# Fitting a minibinder to the Multimerin-2 C1q domain

Our target is the C1q domain of mouse Multimerin-2, an extracellular matrix protein. Its binding site lies mostly on beta strands, where a hydrophobic patch adjoins exposed backbone groups.

Here is the target: ETGSPVAFYAGSSEGATALQMVKFNTTSINVGSSYFPEHGYFRAPKRGVYLFAVSITFGPGPGMGQLVFEGHHRVPVYSTEQRGGSTATTFAMVELQKGERAWFELIQGSATKGSQPGTAFGGFLMFKT

And here is our 93-residue starting binder: MKKLDKSPEETLIENFKQALKVYRKYKKKGKYKDPEIKEIVMLGFAMILAFVLNQIFKNKEEVKKELYKEVDSDDEKEIFKNALKILAEIKKQ

This is the structural model for those sequences.
């Protein structure tokens, strides 16, 4: 039984510079109301396996950030271009317990504000466990 | 805010390995007998692998070979094949 759907997708209205958690505050999808744009994190409403994606358009110079999942591994995204304006994308498949959070941290460089294409964070519940 | 303790490349490879661990756990529990779940999970895992490989800049062919050694079943080999197709589509851009 799939249960109620859970999905979110949000961009960033202002971008960010290191070192900070990036607030993806321009929410366009928030089914199940489990993404909190005021805080910039997703909180799993049910135990399950989730797919997450983050896309970052980096400013000039070296750039790096990471997806963070409470109690789990971290997943990097980084710029291989020096000029800026490059977009890097990563995905992660993670089992989360109810209440565990997911967010993105910018470690080095800057991320430009999210429009299309741009800086965005999303995910969805693949199946309950 | 904590910096990564490992290189970005090591952490990307760990992303693949963690996805494989989750995949195998729920395969063993019979979750993929549901074809809709199987399809979504196989696609999601293929996306992860494709984007891991896309971000590995140095020694990409050697990394491909090392990651392929980690897979051991026909369905995992299919995921790898699909990831390479996805990676090829990314490169056309």
């Amino acid at each position: 039984e799939t249960g109620s759907p859970v999905a979110f997708y949000a961009g960033s209205s202002e971008g960010a510079t290191a070192l900070q958690m990036v607030k993806f505050n321009t929410t366009s999808i928030n089914v199940g109301s489990s993404y909190f744009p005021e805080h910039g994190y997703f909180r799993a409403p049910k135990r399950g396996v989730y797919l997450f994606a983050v896309s970052i358009t980096f400013g000039p110079g070296p750039g790096m950030g990471q997806l963070v999942f409470e109690g789990h591994h971290r997943v990097p995204v980084y710029s291989t271009e020096q000029r800026g304006g490059s977009t890097a994308t990563t995905f992660a498949m993670v089992e989360l317990q109810k209440g565990e959070r997911a967010w993105f941290e910018l470690i080095q460089g800057s991320a430009t504000k999210g429009s299309q294409p741009g800086t965005a964070f999303g995910g969805f519940l693949m199946f309950k466990t | 805010m904590k910096k990564l303790d490992k290189s970005p490349e090591e952490t990307l490879i760990e992303n693949f390995k963690q996805a494989l661990k989750v995949y195998r756990k729920y395969k063993k529990k019979g979750k993929y007998k549901d074809p809709e779940i199987k399809e979504i999970v196989m696609l999601g895992f293929a996306m992860i692998l494709a984007f891991v490989l896309n971000q590995i800049f140095k020694n990409k062919e050697e990394v491909k070979k090392e990651l392929y050694k980690e897979v051991d079943s026909d369905d995992e080999k299919e995921i790898f094949k699909n990831a390479l197709k996805i990676l090829a589509e990314i490169k056309k851009q």

Every structure we discuss is modeled, and every binding outcome is predicted rather than measured.

Two binder helices cover the site. Helix 1 runs from target Y78 and P76 toward V49 and E95, while helix 2 crosses target F127, M93 and F91. Each step modifies the best design so far, which we call the parent sequence.

## Around the central strands

We begin with Y23M in helix 1, where the tyrosine grazes target M93. In silico, affinity declines relative to the parent sequence. Methionine finds no lasting contact, and neighboring binder V22 loses target M93, so the ring may support nearby packing.

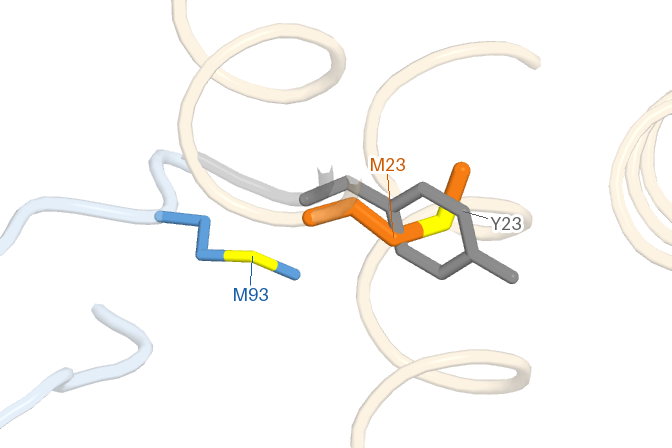
Y23M beside target M93, with the old side chain gray, the new one orange and the target blue. Throughout, dashed lines are the polar contacts of just the one model drawn; a bond that most other predictions lack is treated as absent in the text.

Next we pair Q55K with K64Y. In helix 2, Q55 hydrogen-bonds to the backbone of target Y78 and T89; K64, in helix 3, has no stable partner. According to the prediction, this variant binds far worse, and no reliable pose emerges. Losing those bonds is a plausible cause, though we cannot separate the substitutions.

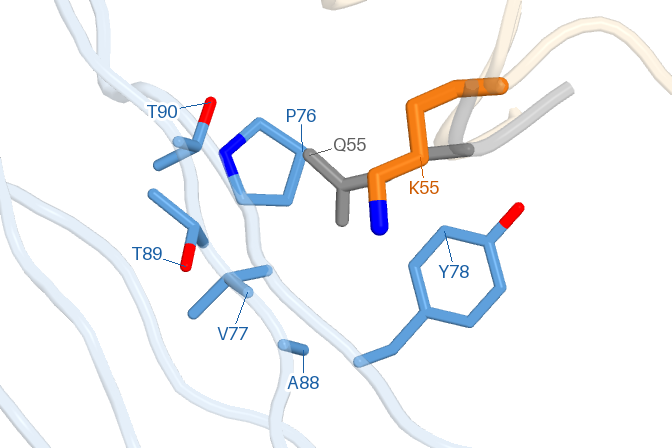
Q55K with target P76, V77, Y78, A88, T89 and T90.

Now take V22I, at a helix 1 valine resting on target V49 and M93. Its predicted binding places it slightly above the parent sequence, and we keep it. Isoleucine retains both contacts and reaches target V94, so its extra carbon probably fills a little spare room.

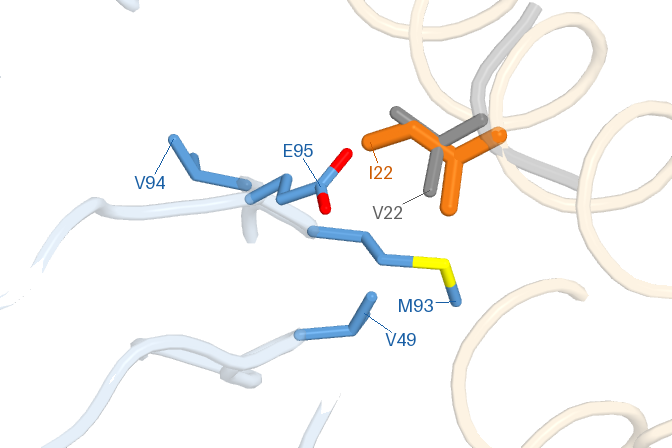
V22I with target V49, M93, V94 and E95.

## Helix 2 and its flanks

Y32M and F57N change two loops together. Binder Y32 brushes target F127, while F57 lies against target T80. The modeled complex suggests essentially unchanged binding, so the parent sequence stays. Both new residues touch those partners only lightly, and opposing effects could be hidden in the pair.

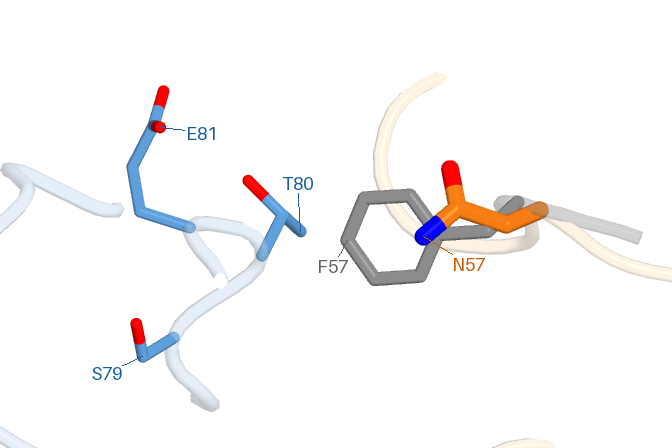
F57N with target S79, T80 and E81.

K60Y replaces a helix 3 lysine with no persistent target contact. With this substitution, the computed verdict is no real change. Tyrosine finds no steady partner either, presumably leaving its ring little to contribute.

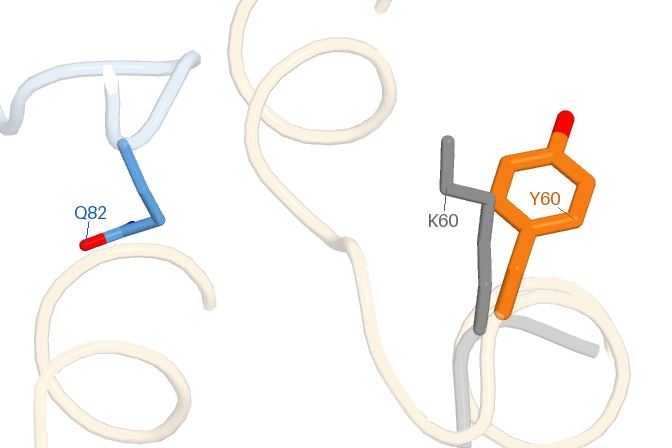
K60Y near target Q82.

In helix 2, we combine I37E and V41L. Both original residues lean on target F127, and V41 also meets target M126. Predicted binding is judged far worse. Both replacements still touch target F127, and leucine trades target M126 for M93, but binder Y26 and K31 lose their packing on that phenylalanine. A charge beside the hydrophobic patch may be costly, as may leucine's bulk.

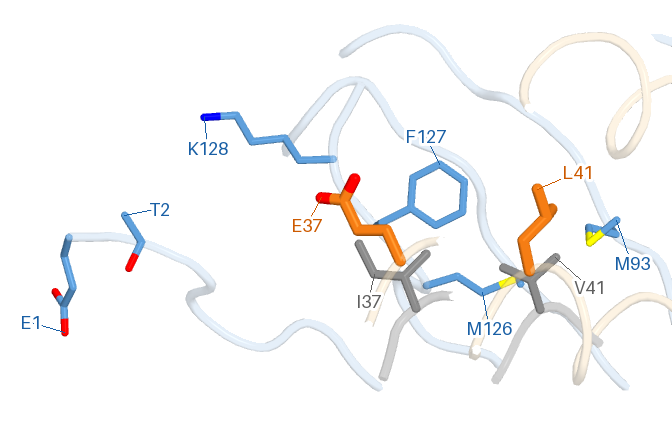
I37E and V41L with target residues including M93, M126 and F127.

We return to the unengaged helix 3 lysine with K60S. In silico, affinity is on par with the parent sequence. Serine also makes no lasting contact, which suggests why such different side chains are tolerated here.

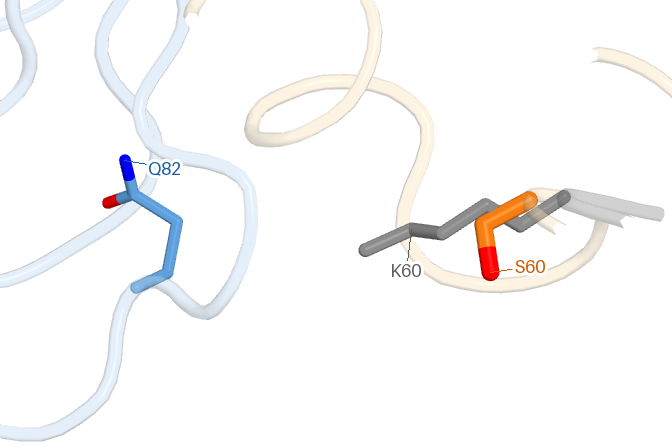
K60S near target Q82.

What about F57L, at the loop phenylalanine touching target T80? According to the prediction, it binds much like the parent sequence, which we retain. Leucine contacts target Y78 and T80, so an aromatic ring seems dispensable.

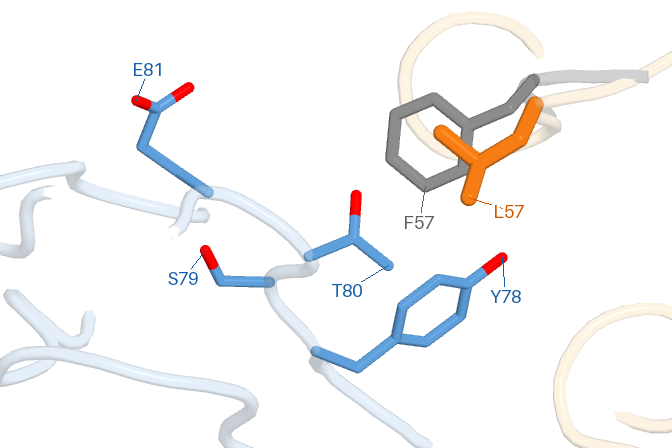
F57L with target Y78, S79, T80 and E81.

F57S puts a small polar residue in place of that same ring beside target T80. Its predicted binding falls far below the parent sequence. The binder cannot be placed with confidence; hydrophobic bulk may help seat this loop, although one contact hardly explains so large an effect.

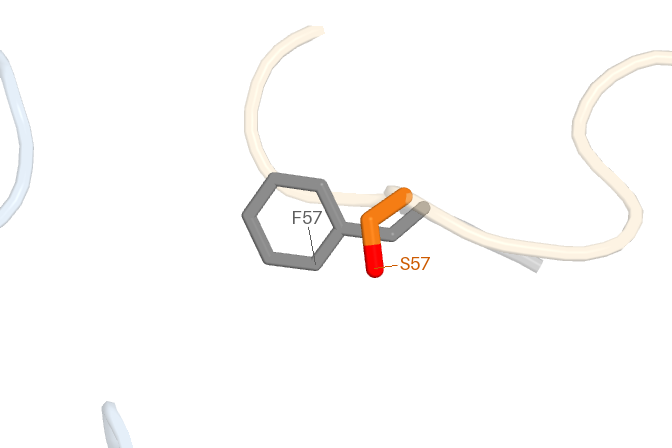
F57S, with the old binder overlaid on the new pose and no target residue near enough to draw.

Now F57N alone replaces the ring at target T80. The modeled complex suggests looser binding. Asparagine only skims that threonine, and binder Q55 loses its bond to the target Y78 backbone. Again, hydrophobic bulk seems useful, and Y32M may have offset its loss in the earlier pair.

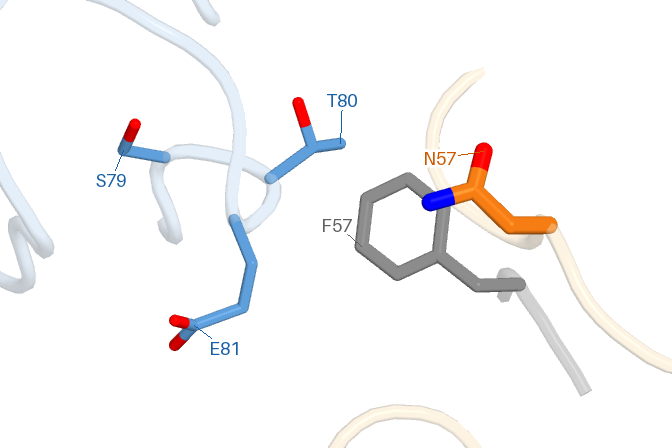
F57N beside target S79, T80 and E81.

Nearby, N54H changes a helix 2 asparagine with no regular target partner. Here the computed verdict is impaired binding. Histidine grazes target T80, while binder L12 loses target P76. That loss also appears in neutral variants, so the contacts offer no clear explanation.

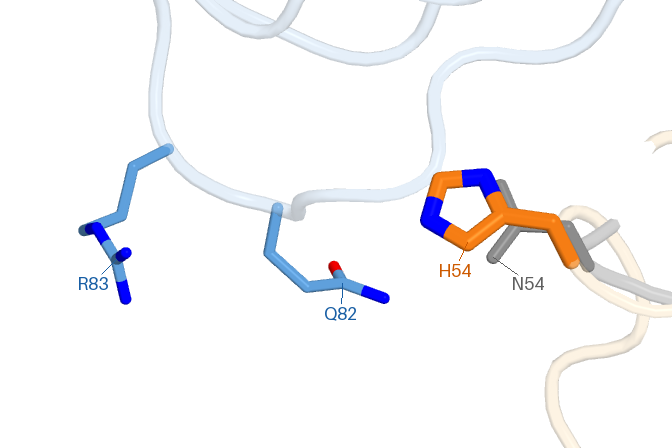
N54H with target Q82 and R83.

## Polar contacts along helix 1

Q18N shortens a binder side chain lying against target H73. Predicted binding is judged slightly better, and Q18N joins V22I in the parent sequence. Asparagine keeps the packing and adds a hydrogen bond to the histidine, probably because the shorter chain positions its amide more suitably.

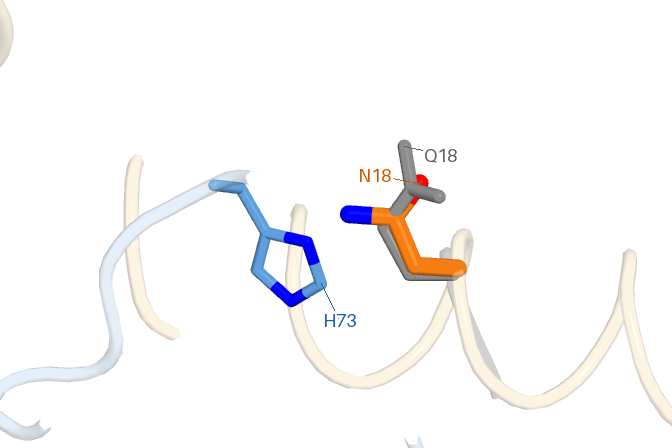
Q18N beside target H73.

Consider Y26S. This tyrosine touches target V49, E95, F127 and T129, and hydrogen-bonds to that glutamate. In silico, affinity declines sharply, and the model settles on no dependable pose. Serine retains a hydroxyl, but presumably lacks the ring's reach and packing surface.

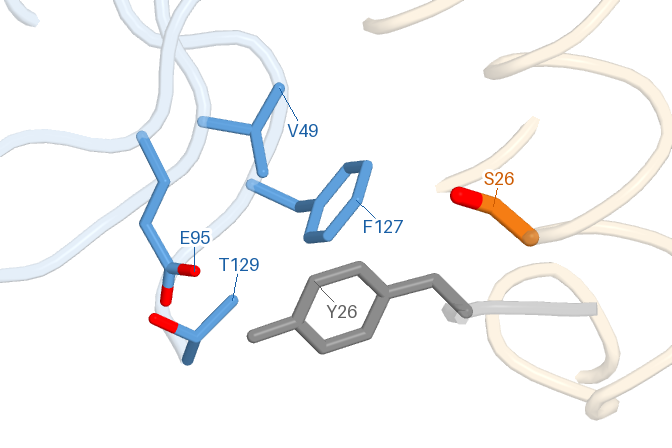
Y26S with target V49, E95, F127 and T129.

The next step combines N15I with I37V in helix 2. Binder N15 touches target V75 and hydrogen-bonds to the target F91 backbone; binder I37 rests on target F127. According to the prediction, the pair binds far worse. Both replacements keep that packing, and valine adds target T2, but isoleucine's side chain cannot make the backbone bond. That loss is a likely contributor, though neither substitution is tested alone.

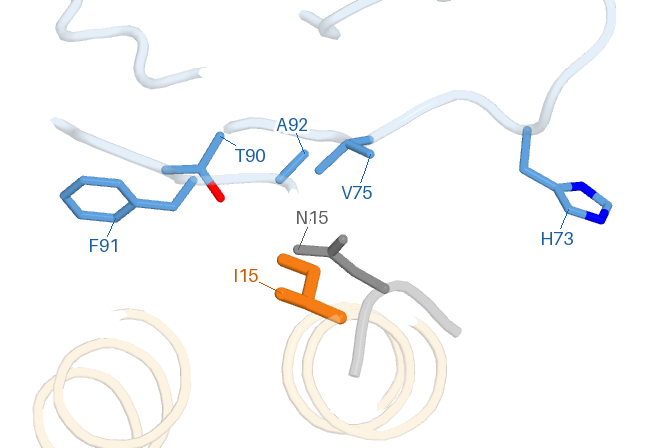
N15I with target H73, V75, T90, F91 and A92.

## The patch around target M93 and F127

I37L and F45I both lie in helix 2, where I37 meets target F127 and F45 just brushes target M93. Predicted binding places the pair above the parent sequence, so we carry both forward. Leucine keeps target F127, joined by binder Y32, while I45 and binder A19 settle against target M93. The patch seems to fit more snugly, but we cannot apportion the credit.

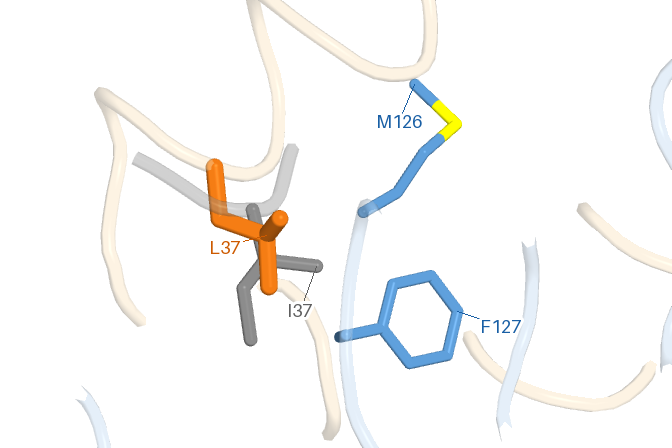
I37L with target M126 and F127.

I40K introduces a charge where helix 2 touches target F124. The modeled complex suggests little change in binding, and we keep isoleucine. Lysine contacts target M126 instead, perhaps using its hydrocarbon stem while its charge stays in water.

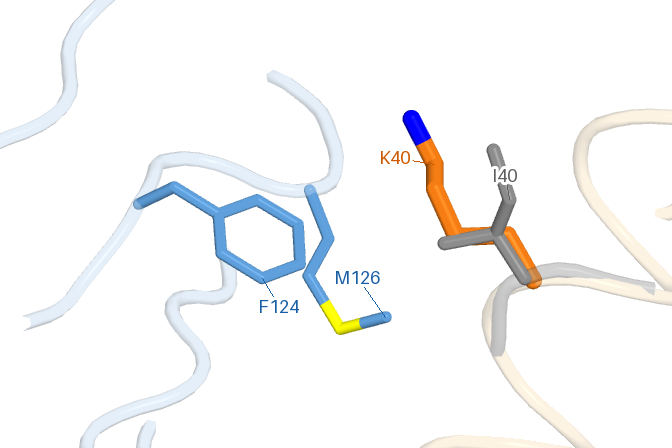
I40K with target F124 and M126.

## The strands bearing target Y78 and F91

P8I replaces an early helix 1 proline that sits against target M64 and Y78. The computed verdict is no appreciable change, so proline stays. Isoleucine adds target P76, but binder L12 loses target Y78, so gains and losses may cancel.

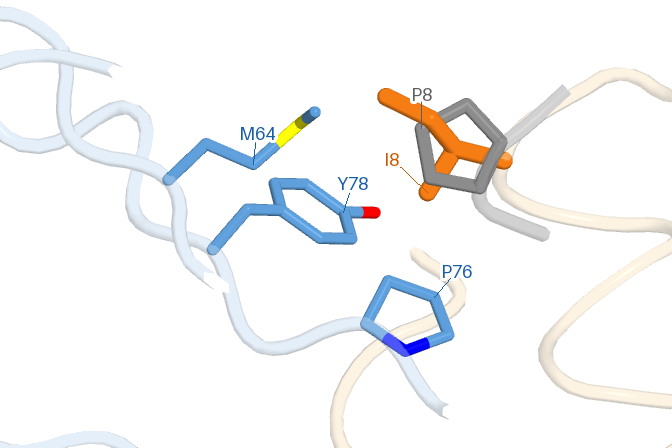
P8I with target M64, P76 and Y78.

Now we pair I48G with F57L. In helix 2, I48 nestles among target L51, F91, A92 and M93; binder F57 currently touches target Y78. Predicted binding is judged far worse. The pose shifts, glycine scarcely reaches target F91, and leucine has no stable contact. Since F57L is tolerated in an earlier parent sequence, we suspect glycine, which removes packing and tends to destabilize helices.

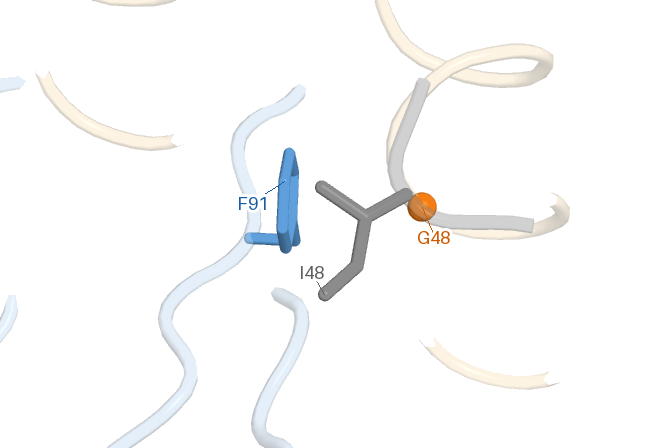
I48G near target F91, with the old binder overlaid on the new pose.

L12W enlarges a helix 1 leucine lying on target P76 and Y78. In silico, affinity declines relative to the parent sequence. Tryptophan touches target P76 and hydrogen-bonds to its backbone, but gives up target Y78, while binder P8 loses target M64. The bulky ring may disturb more than its new bond repays.

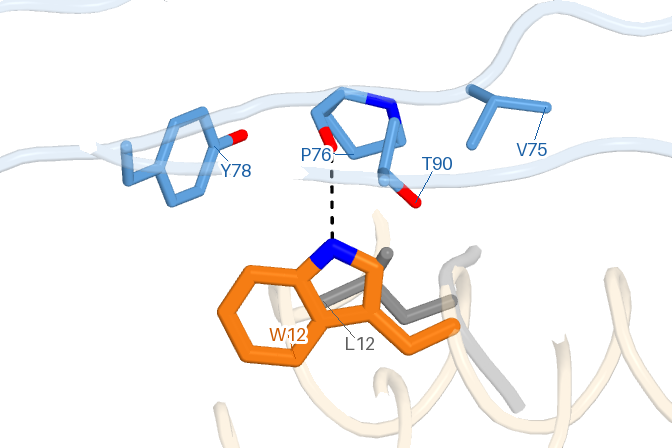
L12W with target V75, P76, Y78 and T90.

## The whole interface

Our best design carries Q18N, V22I, I37L and F45I, and is predicted to bind far better than the start, with a confidently modeled interface.

Here is its sequence: MKKLDKSPEETLIENFKNALKIYRKYKKKGKYKDPELKEIVMLGIAMILAFVLNQIFKNKEEVKKELYKEVDSDDEKEIFKNALKILAEIKKQ

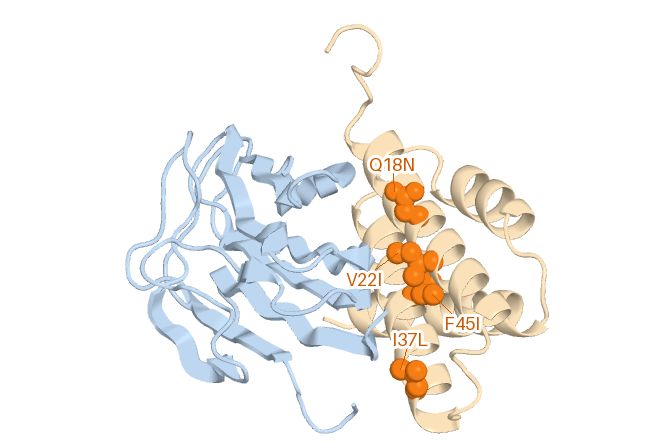
The final complex, with the target pale blue, the binder pale orange and side chains changed from the start as orange spheres.

So what does this target want? The predictions favor branched hydrophobic residues at binder positions 22, 37, 41, 45 and 48, covering target V49, F91, M93 and F127. Around that core, they favor tyrosine at binder position 26, leucine at 12, and phenylalanine or leucine at 57. They also favor well-placed amides, with binder N15 and Q55 bonding to target backbone and binder N18 to target H73. The evidence at 15, 37, 41, 45, 48 and 55 comes from paired substitutions, so those individual preferences are less certain.

Binder positions 8, 40 and 60 tolerate the replacements tried. Elsewhere, the predictions argue against shrinking the large anchors, giving up backbone hydrogen bonds, putting an acid against target F127, or using tryptophan at binder position 12, where leucine already fits.